Designing a minibinder against a Psychrobacter DUF4878 protein

The starting design is a minibinder of 94 residues that lays two helices across a methionine-rich helical face of its target, a DUF4878 domain-containing protein from Psychrobacter. The loop between the helices reaches the target's strands.

Target sequence: MNHLKKLAAIALLTPLFVACSNAPSESTVEGLIEAQYEQANSMMDDAMANAGNDEMAKAMSGMMEGMMPKLEGVENINCDTTEGDNTYMCTADITQTIAGTSRTNKTNFKVYQVNDEWVLGN

Starting binder: SLEEKIKEKKKKIKQLEQMMKFLEKMLKIMMRRYQIAINQVENDKDDDDEDPEYIELLKRNMSRFVRFYLKMKEKLERKLEKVEKALKELKKKE

The binder's first helix sets Phe22, Met26 and Met30 against target methionines, with Arg33 beside target Tyr37 and Pro69. Its second helix adds Phe65 and Phe68 around target Met60 and Met63. All structures and effects on binding here are computed, from a model's assessment of the interface, and none is measured. Each round mutates the incumbent, the best binder so far.

What do Glu50→Gln, Asn61→Leu and Phe68→Ser do in round 1? Predicted affinity is essentially unchanged, and the starting design stays. Position 50, in the loop, only grazes target Arg103 either way, and Leu61 rests on target Met67 as asparagine did. The small serine keeps target Met63 but gives up Ala59 and Met60, a sacrifice that does not show in the overall result.

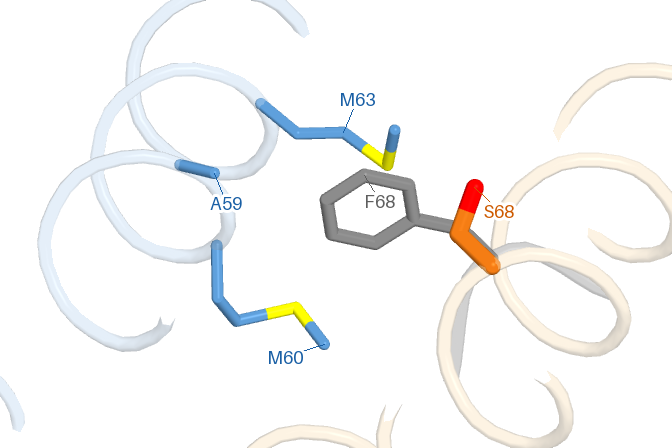
Phe68→Ser beside target Ala59, Met60 and Met63, with the old side chain gray, the new one orange and target residues blue. Each close-up shows one of several predicted models, with close polar atoms joined by dashes; a bond that most other predictions lack is treated as absent in the text.

How do Met19→Asp and Gln40→Val fare in round 2? They bring a predicted gain, and both enter the incumbent. On the first helix, Asp19 trades contact with target Asp54 and Ala57 for a hydrogen bond to Asn53 and contact with Met56. Val40 gives up glutamine's hydrogen bond to target Gln96 but packs against Ile94 and Gln96, while its backbone bonds to Thr107. A polar partner for asparagine and a nonpolar one for isoleucine both make sense, though their contributions cannot be separated.

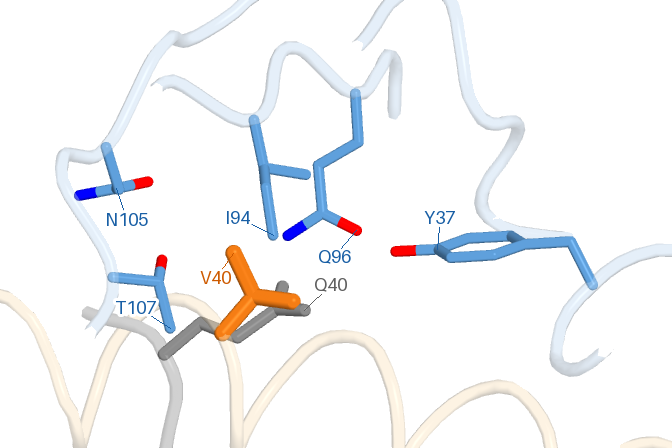
Gln40→Val among target Tyr37, Ile94, Gln96, Asn105 and Thr107.

Round 3 tries Asp19→Ser, Ile36→Met and Phe65→Tyr; what follows? Predicted affinity decreases, so the incumbent stands. Ser19 bonds to target Asp54 in place of Asn53, and Met36 touches the same target residues as isoleucine, Gln36 and Tyr37. Tyr65 keeps its methionine neighbors and bonds to the backbone of target Met60, but binder Phe22 loses that residue and Met56. A hydroxyl may be awkward in this greasy patch, although the change at 19 could also be responsible.

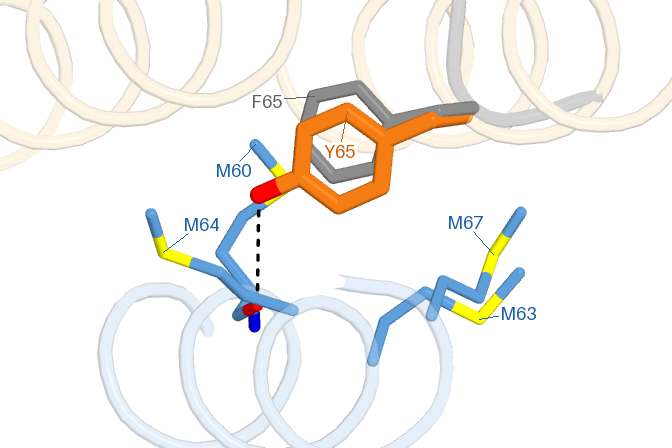
Phe65→Tyr with target Met60, Met63, Met64 and Met67.

What comes of Gln15→Asn, Arg32→Tyr and Leu58→Ile in round 4? The set is expected to enhance affinity and is carried forward. Asn15 has no lasting contact where glutamine brushed target Gly52, and Ile58 sits on target Ile98 as leucine did. Tyr32 keeps arginine's hydrogen bond to target Gln39 and also packs against it. That added surface is a plausible contributor, as are new contacts from binder Tyr54 to target Thr101 and from binder Asn61 to the target's Met67 backbone.

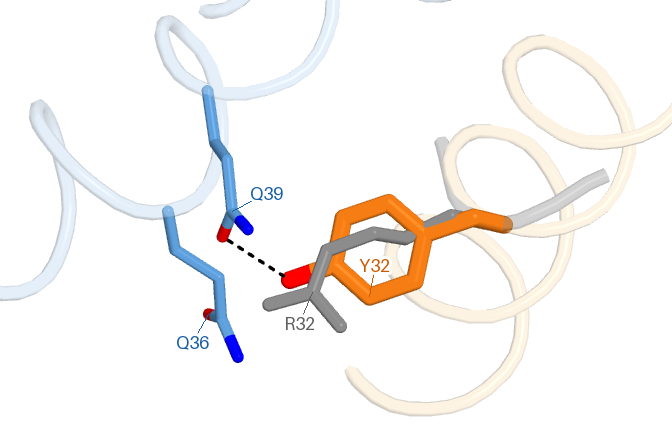
Arg32→Tyr near target Gln36 and Gln39.

Where do Phe22→Tyr, Met30→Leu and Asn61→Leu lead in round 5? The predicted effect is neutral, and none is kept. Tyr22 lies against target Ala47, Asn50 and Ala51, leaving Met48, Met56, Ala57 and Met60. Leu30 preserves the packing on target Met64, Met67 and Met68, while Leu61 packs on Met67 without asparagine's hydrogen bond. New contacts from binder residues 15, 16 and 18 may offset the losses.

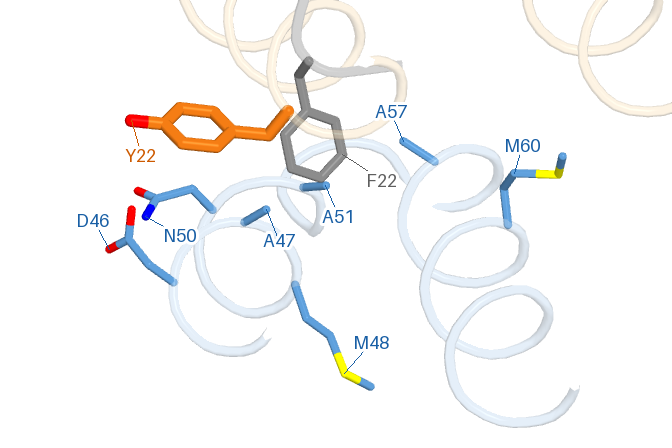
Phe22→Tyr beside the target stretch from Asp46 to Ala51, along with Ala57 and Met60.

And Asp51→Asn with Glu53→Lys, in round 6? Predicted affinity holds level, as does the incumbent. In the loop, Asn51 makes the same hydrogen bond to target Asn105 as aspartate, a bond that needs no charge. Position 53 has no stable contact with the target, which probably explains why reversing its charge matters little.

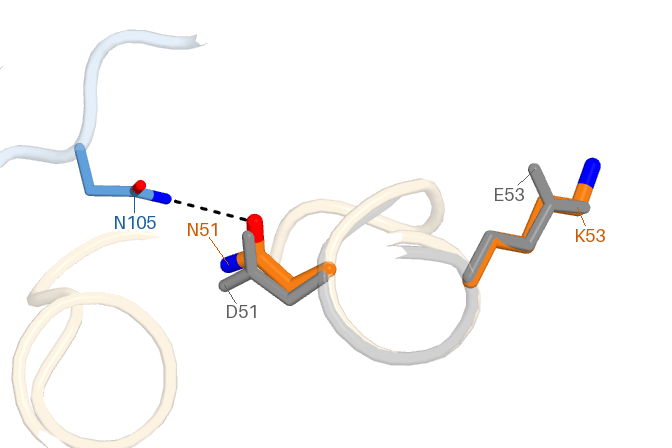
Asp51→Asn and Glu53→Lys, shown with target Asn105.

How does the interface respond to Phe22→Ile, Arg33→Tyr and Phe68→Val in round 7? The result is a predicted loss, and the mutations are dropped. Ile22 reaches only target Ala51, and Val68 only Met63, so both rings leave Met60. Tyr33 retains target Ala40, Met68 and Pro69 and bonds to Asn41, replacing arginine's backbone bonds to Tyr37 and Pro69. Uncovering the methionine patch seems a likely cost, but no single mutation can be blamed.

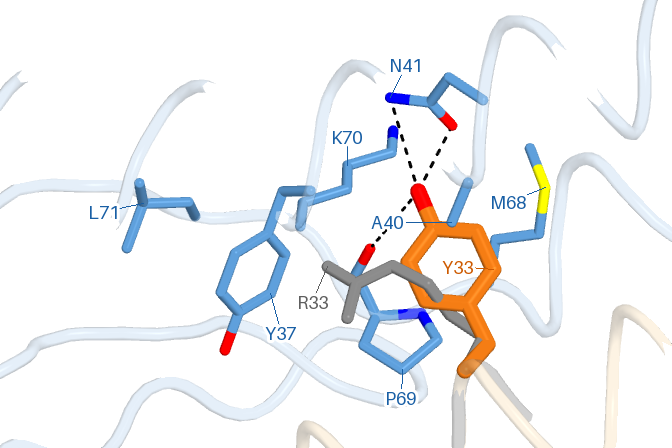
Arg33→Tyr with target Tyr37, Ala40, Asn41 and Met68 through Leu71.

What happens with Ile36→Val and Asn61→Val in round 8? There is no appreciable predicted change, and the incumbent remains. Val36 still meets target Gln36 and Tyr37. Val61 packs against target Met67 and Ile98 but cannot make asparagine's side-chain hydrogen bond. As with leucine earlier, nonpolar contact appears to be a fair substitute here.

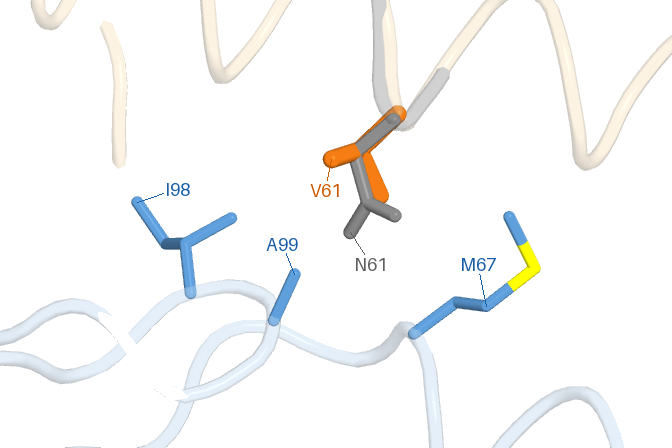
Asn61→Val beside target Met67, Ile98 and Ala99.

Round 9 combines Arg33→Val, Asp44→Ser and Tyr54→Phe; with what result? The prediction is about even, so nothing is adopted. Val33 keeps target Ala40, Met68 and Pro69 without arginine's hydrogen bonds. Ser44 swaps a bond to target Asn105 for one to the Lys106 backbone. Phe54 loses tyrosine's bonds to the target backbone at Gln96 and Thr101 yet still covers Ile98, Thr101 and Arg103. Preserved packing seems to be enough in this combination.

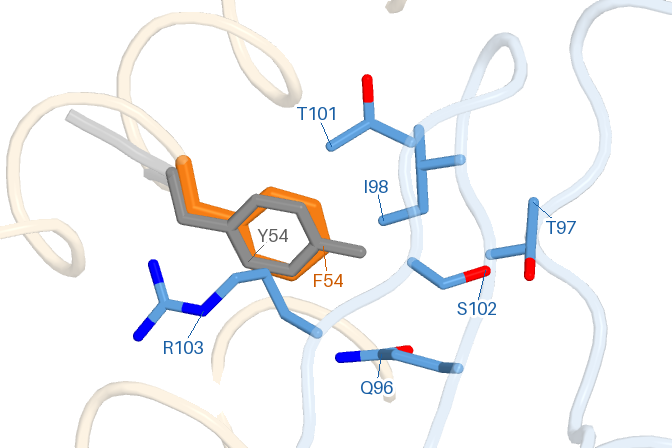
Tyr54→Phe against target Gln96 through Ile98 and Thr101 through Arg103.

What is the effect of Leu23→Lys, Asp51→Gly and Leu76→Ala in round 10? Predicted affinity decreases sharply, and the set is discarded. Both leucines, one on each helix, packed against target Met56. Lys23 hardly reaches it, Ala76 does not, and binder Asp19 lets go of both Met56 and Asn53. Gly51 loses the bond to target Asn105 and may loosen the loop. Replacing the nonpolar cover of Met56 with a charge and a gap is a likely cause, though it is not tested alone.

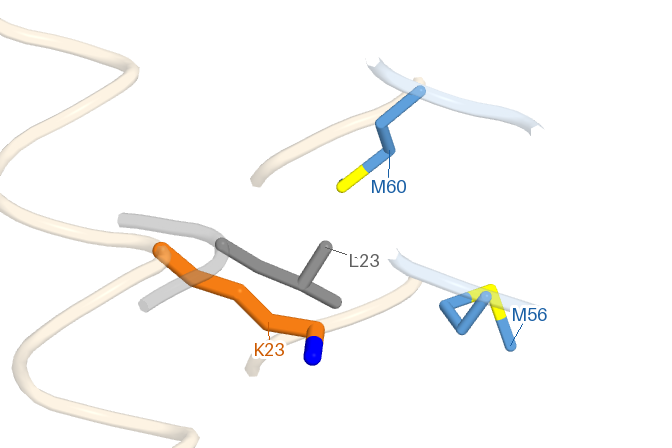
Leu23→Lys near target Met56 and Met60.

How about Arg33→Lys, Tyr54→Arg and Leu57→Phe in round 11? The predicted effect is negligible, leaving the incumbent in place. Lys33 bonds to target Asn41 and the backbone of Tyr37 and Gln39, but packs only on Met68. Arg54 keeps target Thr101 and Arg103 while releasing Ile98. The larger Phe57 now reaches Ile98 as well as Thr101, perhaps filling in for the missing tyrosine ring.

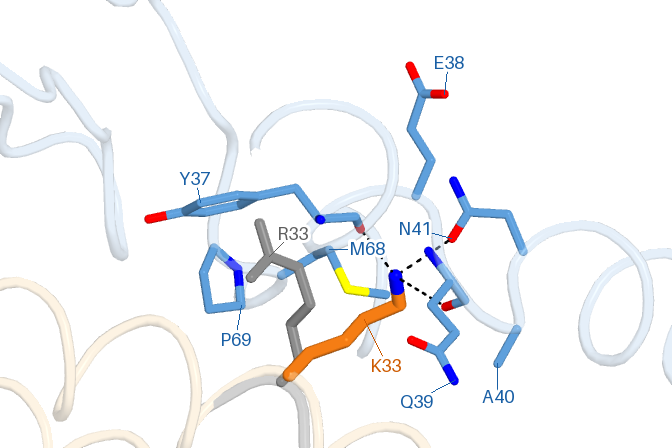
Arg33→Lys with target Tyr37 through Asn41, Met68 and Pro69.

What do Met26→Leu, Tyr54→Gln and Asn61→Val yield in round 12? They are expected to reduce affinity and are not retained. Leu26 keeps target Met60 and Met64 and adds Met44. Val61, tolerated in round 8, here touches only target Met67. Gln54 holds just target Arg103, losing Gln96, Ile98 and Thr101. Thinner coverage of the strands may explain the result, even though binder Leu57 picks up Ile98.

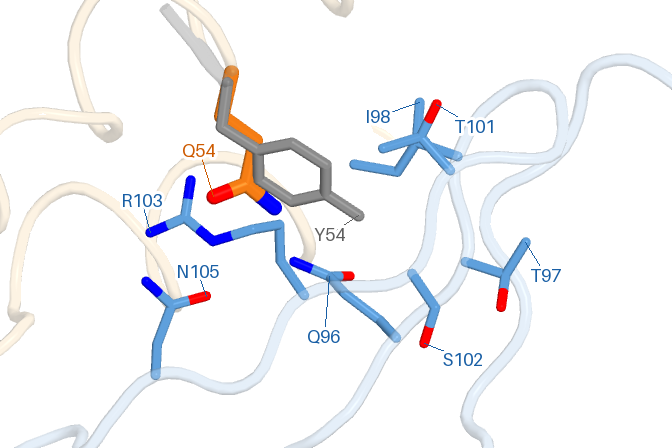
Tyr54→Gln facing target Gln96 through Ile98, Thr101 through Arg103, and Asn105.

Round 13 pairs Asp44→Ser with Phe65→Lys; what is the outcome? The predicted effect is negative, and the incumbent is unchanged. Ser44 again bonds to the target's Lys106 backbone, as in the neutral round 9. Suspicion therefore falls on Lys65, which keeps target Met67 but abandons Met60, Met63 and Met64. A charged side chain is a poor match for methionines, and both replacements of Phe65 so far add polarity and accompany predicted losses.

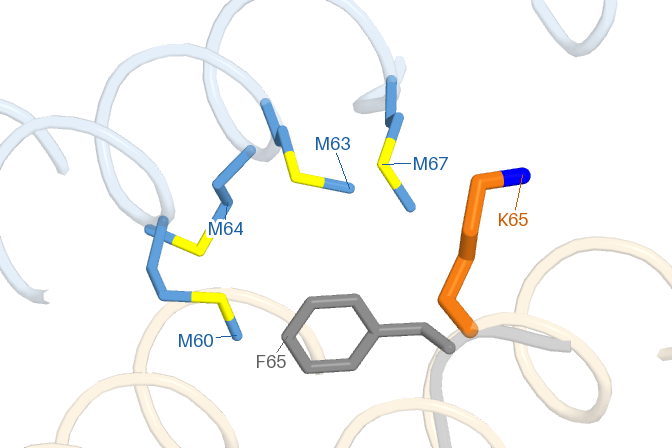
Phe65→Lys with target Met60, Met63, Met64 and Met67.

How do Asp19→Val, Lys45→Gln and Tyr54→Asp perform in round 14? They give a predicted loss and are set aside. Val19 touches target Asp54 instead of Asn53 and Met56. Gln45 preserves the backbone pairing with target Lys106 and adds Asn108. Asp54 of the binder forms a salt bridge with target Arg103, but the ring's other contacts vanish, as does binder Glu50's bridge to that arginine. The new ion pair may thus merely replace an old one while packing is lost.

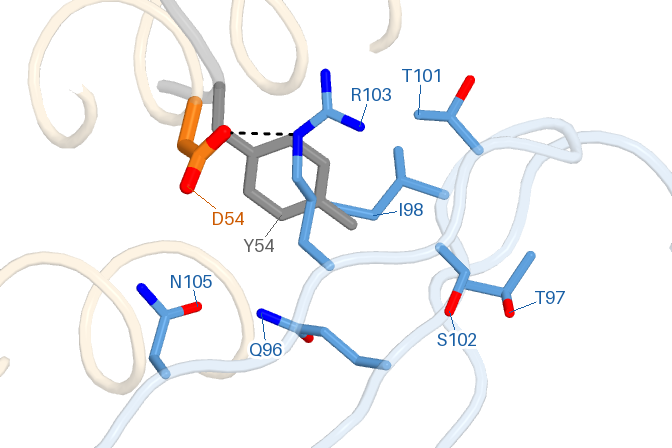
Tyr54→Asp beside target Arg103, with Gln96 through Ile98, Thr101, Ser102 and Asn105.

What results from Phe22→Trp, Arg33→Tyr and Leu57→Thr in round 15? Predicted affinity increases, and this becomes the incumbent. Trp22 covers target Met48, Ala51, Met56, Ala57 and Met60, and bonds to the Ala47 backbone, as its ring NH allows. Tyr33 bonds to target Asn41 and the Ala40 backbone while packing on Met44, Met68 and Pro69. Thr57 withdraws from target Thr101. Tyr33 also appeared in the predicted loss of round 7, so its value may depend on having rings at 22 and 68.

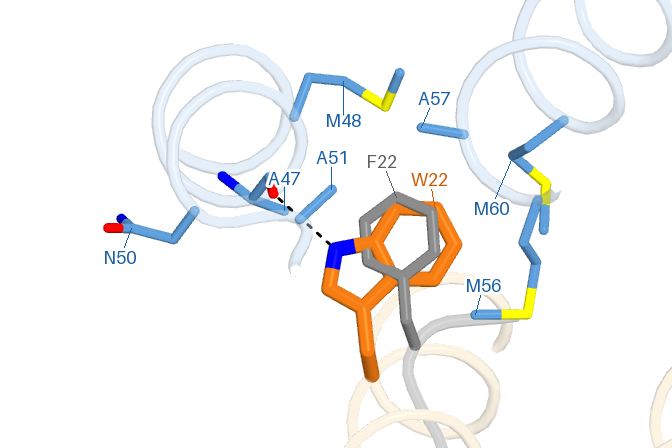
Phe22→Trp among target Ala47, Met48, Asn50, Ala51, Met56, Ala57 and Met60.

What do Trp22→Phe, Lys25→Met and Phe68→Ile do in round 16? The predicted loss is large, and the incumbent stays. Phe22 packs much like tryptophan but lacks the bond to target Ala47, which Met25 touches as lysine did. Ile68 keeps only target Met63, and binder Tyr33 loses its bond to Ala40. Shrinking both rings may be costly, but Phe22 served in earlier incumbents and Ser68 was tolerated, so the contacts do not fully explain the size of the drop.

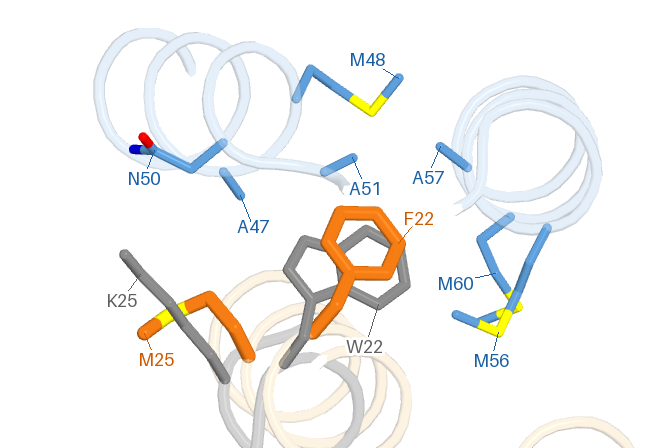
Trp22→Phe and Lys25→Met with target Ala47, Met48, Asn50, Ala51, Met56, Ala57 and Met60.

The best design is that of round 15, with a confidently modelled interface and a large predicted gain over the start. It carries Gln15→Asn, Met19→Asp, Phe22→Trp, Arg32→Tyr, Arg33→Tyr, Gln40→Val, Leu57→Thr and Leu58→Ile.

Final binder: SLEEKIKEKKKKIKNLEQDMKWLEKMLKIMMYYYQIAINVVENDKDDDDEDPEYIETIKRNMSRFVRFYLKMKEKLERKLEKVEKALKELKKKE

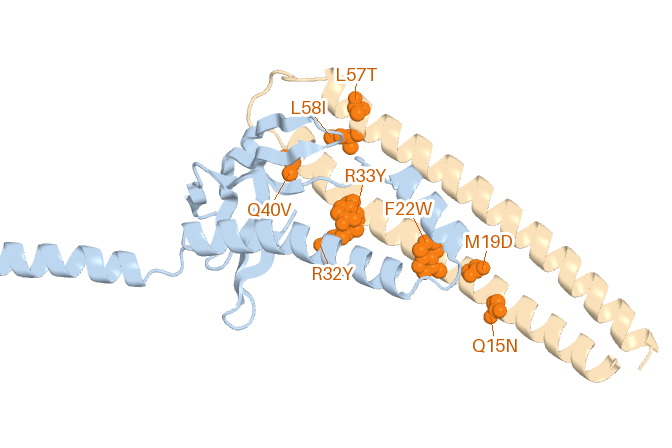
The final complex, with the target pale blue, the binder pale orange and side chains that differ from the start as orange spheres.

For this target, the predictions favor broad nonpolar cover of the methionine face, although mutations always came in groups and individual roles are inferred. On the binder, that means tryptophan at 22, phenylalanine at 65 and probably 68, methionine or similar at 26 and 30, and leucines at 23 and 76 near target Met56. Toward the strands, they favor a compact nonpolar residue at 40, an aromatic ring at 54, and a loop whose backbone pairs with target Lys106 and Asn108. Aspartate at 19 and tyrosines at 32 and 33 combine hydrogen bonding with packing, while 36, 53 and 61 appear to allow some variation. The predictions argue against charges at 23 or 65, a hydroxyl on the ring at 65, glutamine or aspartate at 54, and shrinking 22 and 68 together.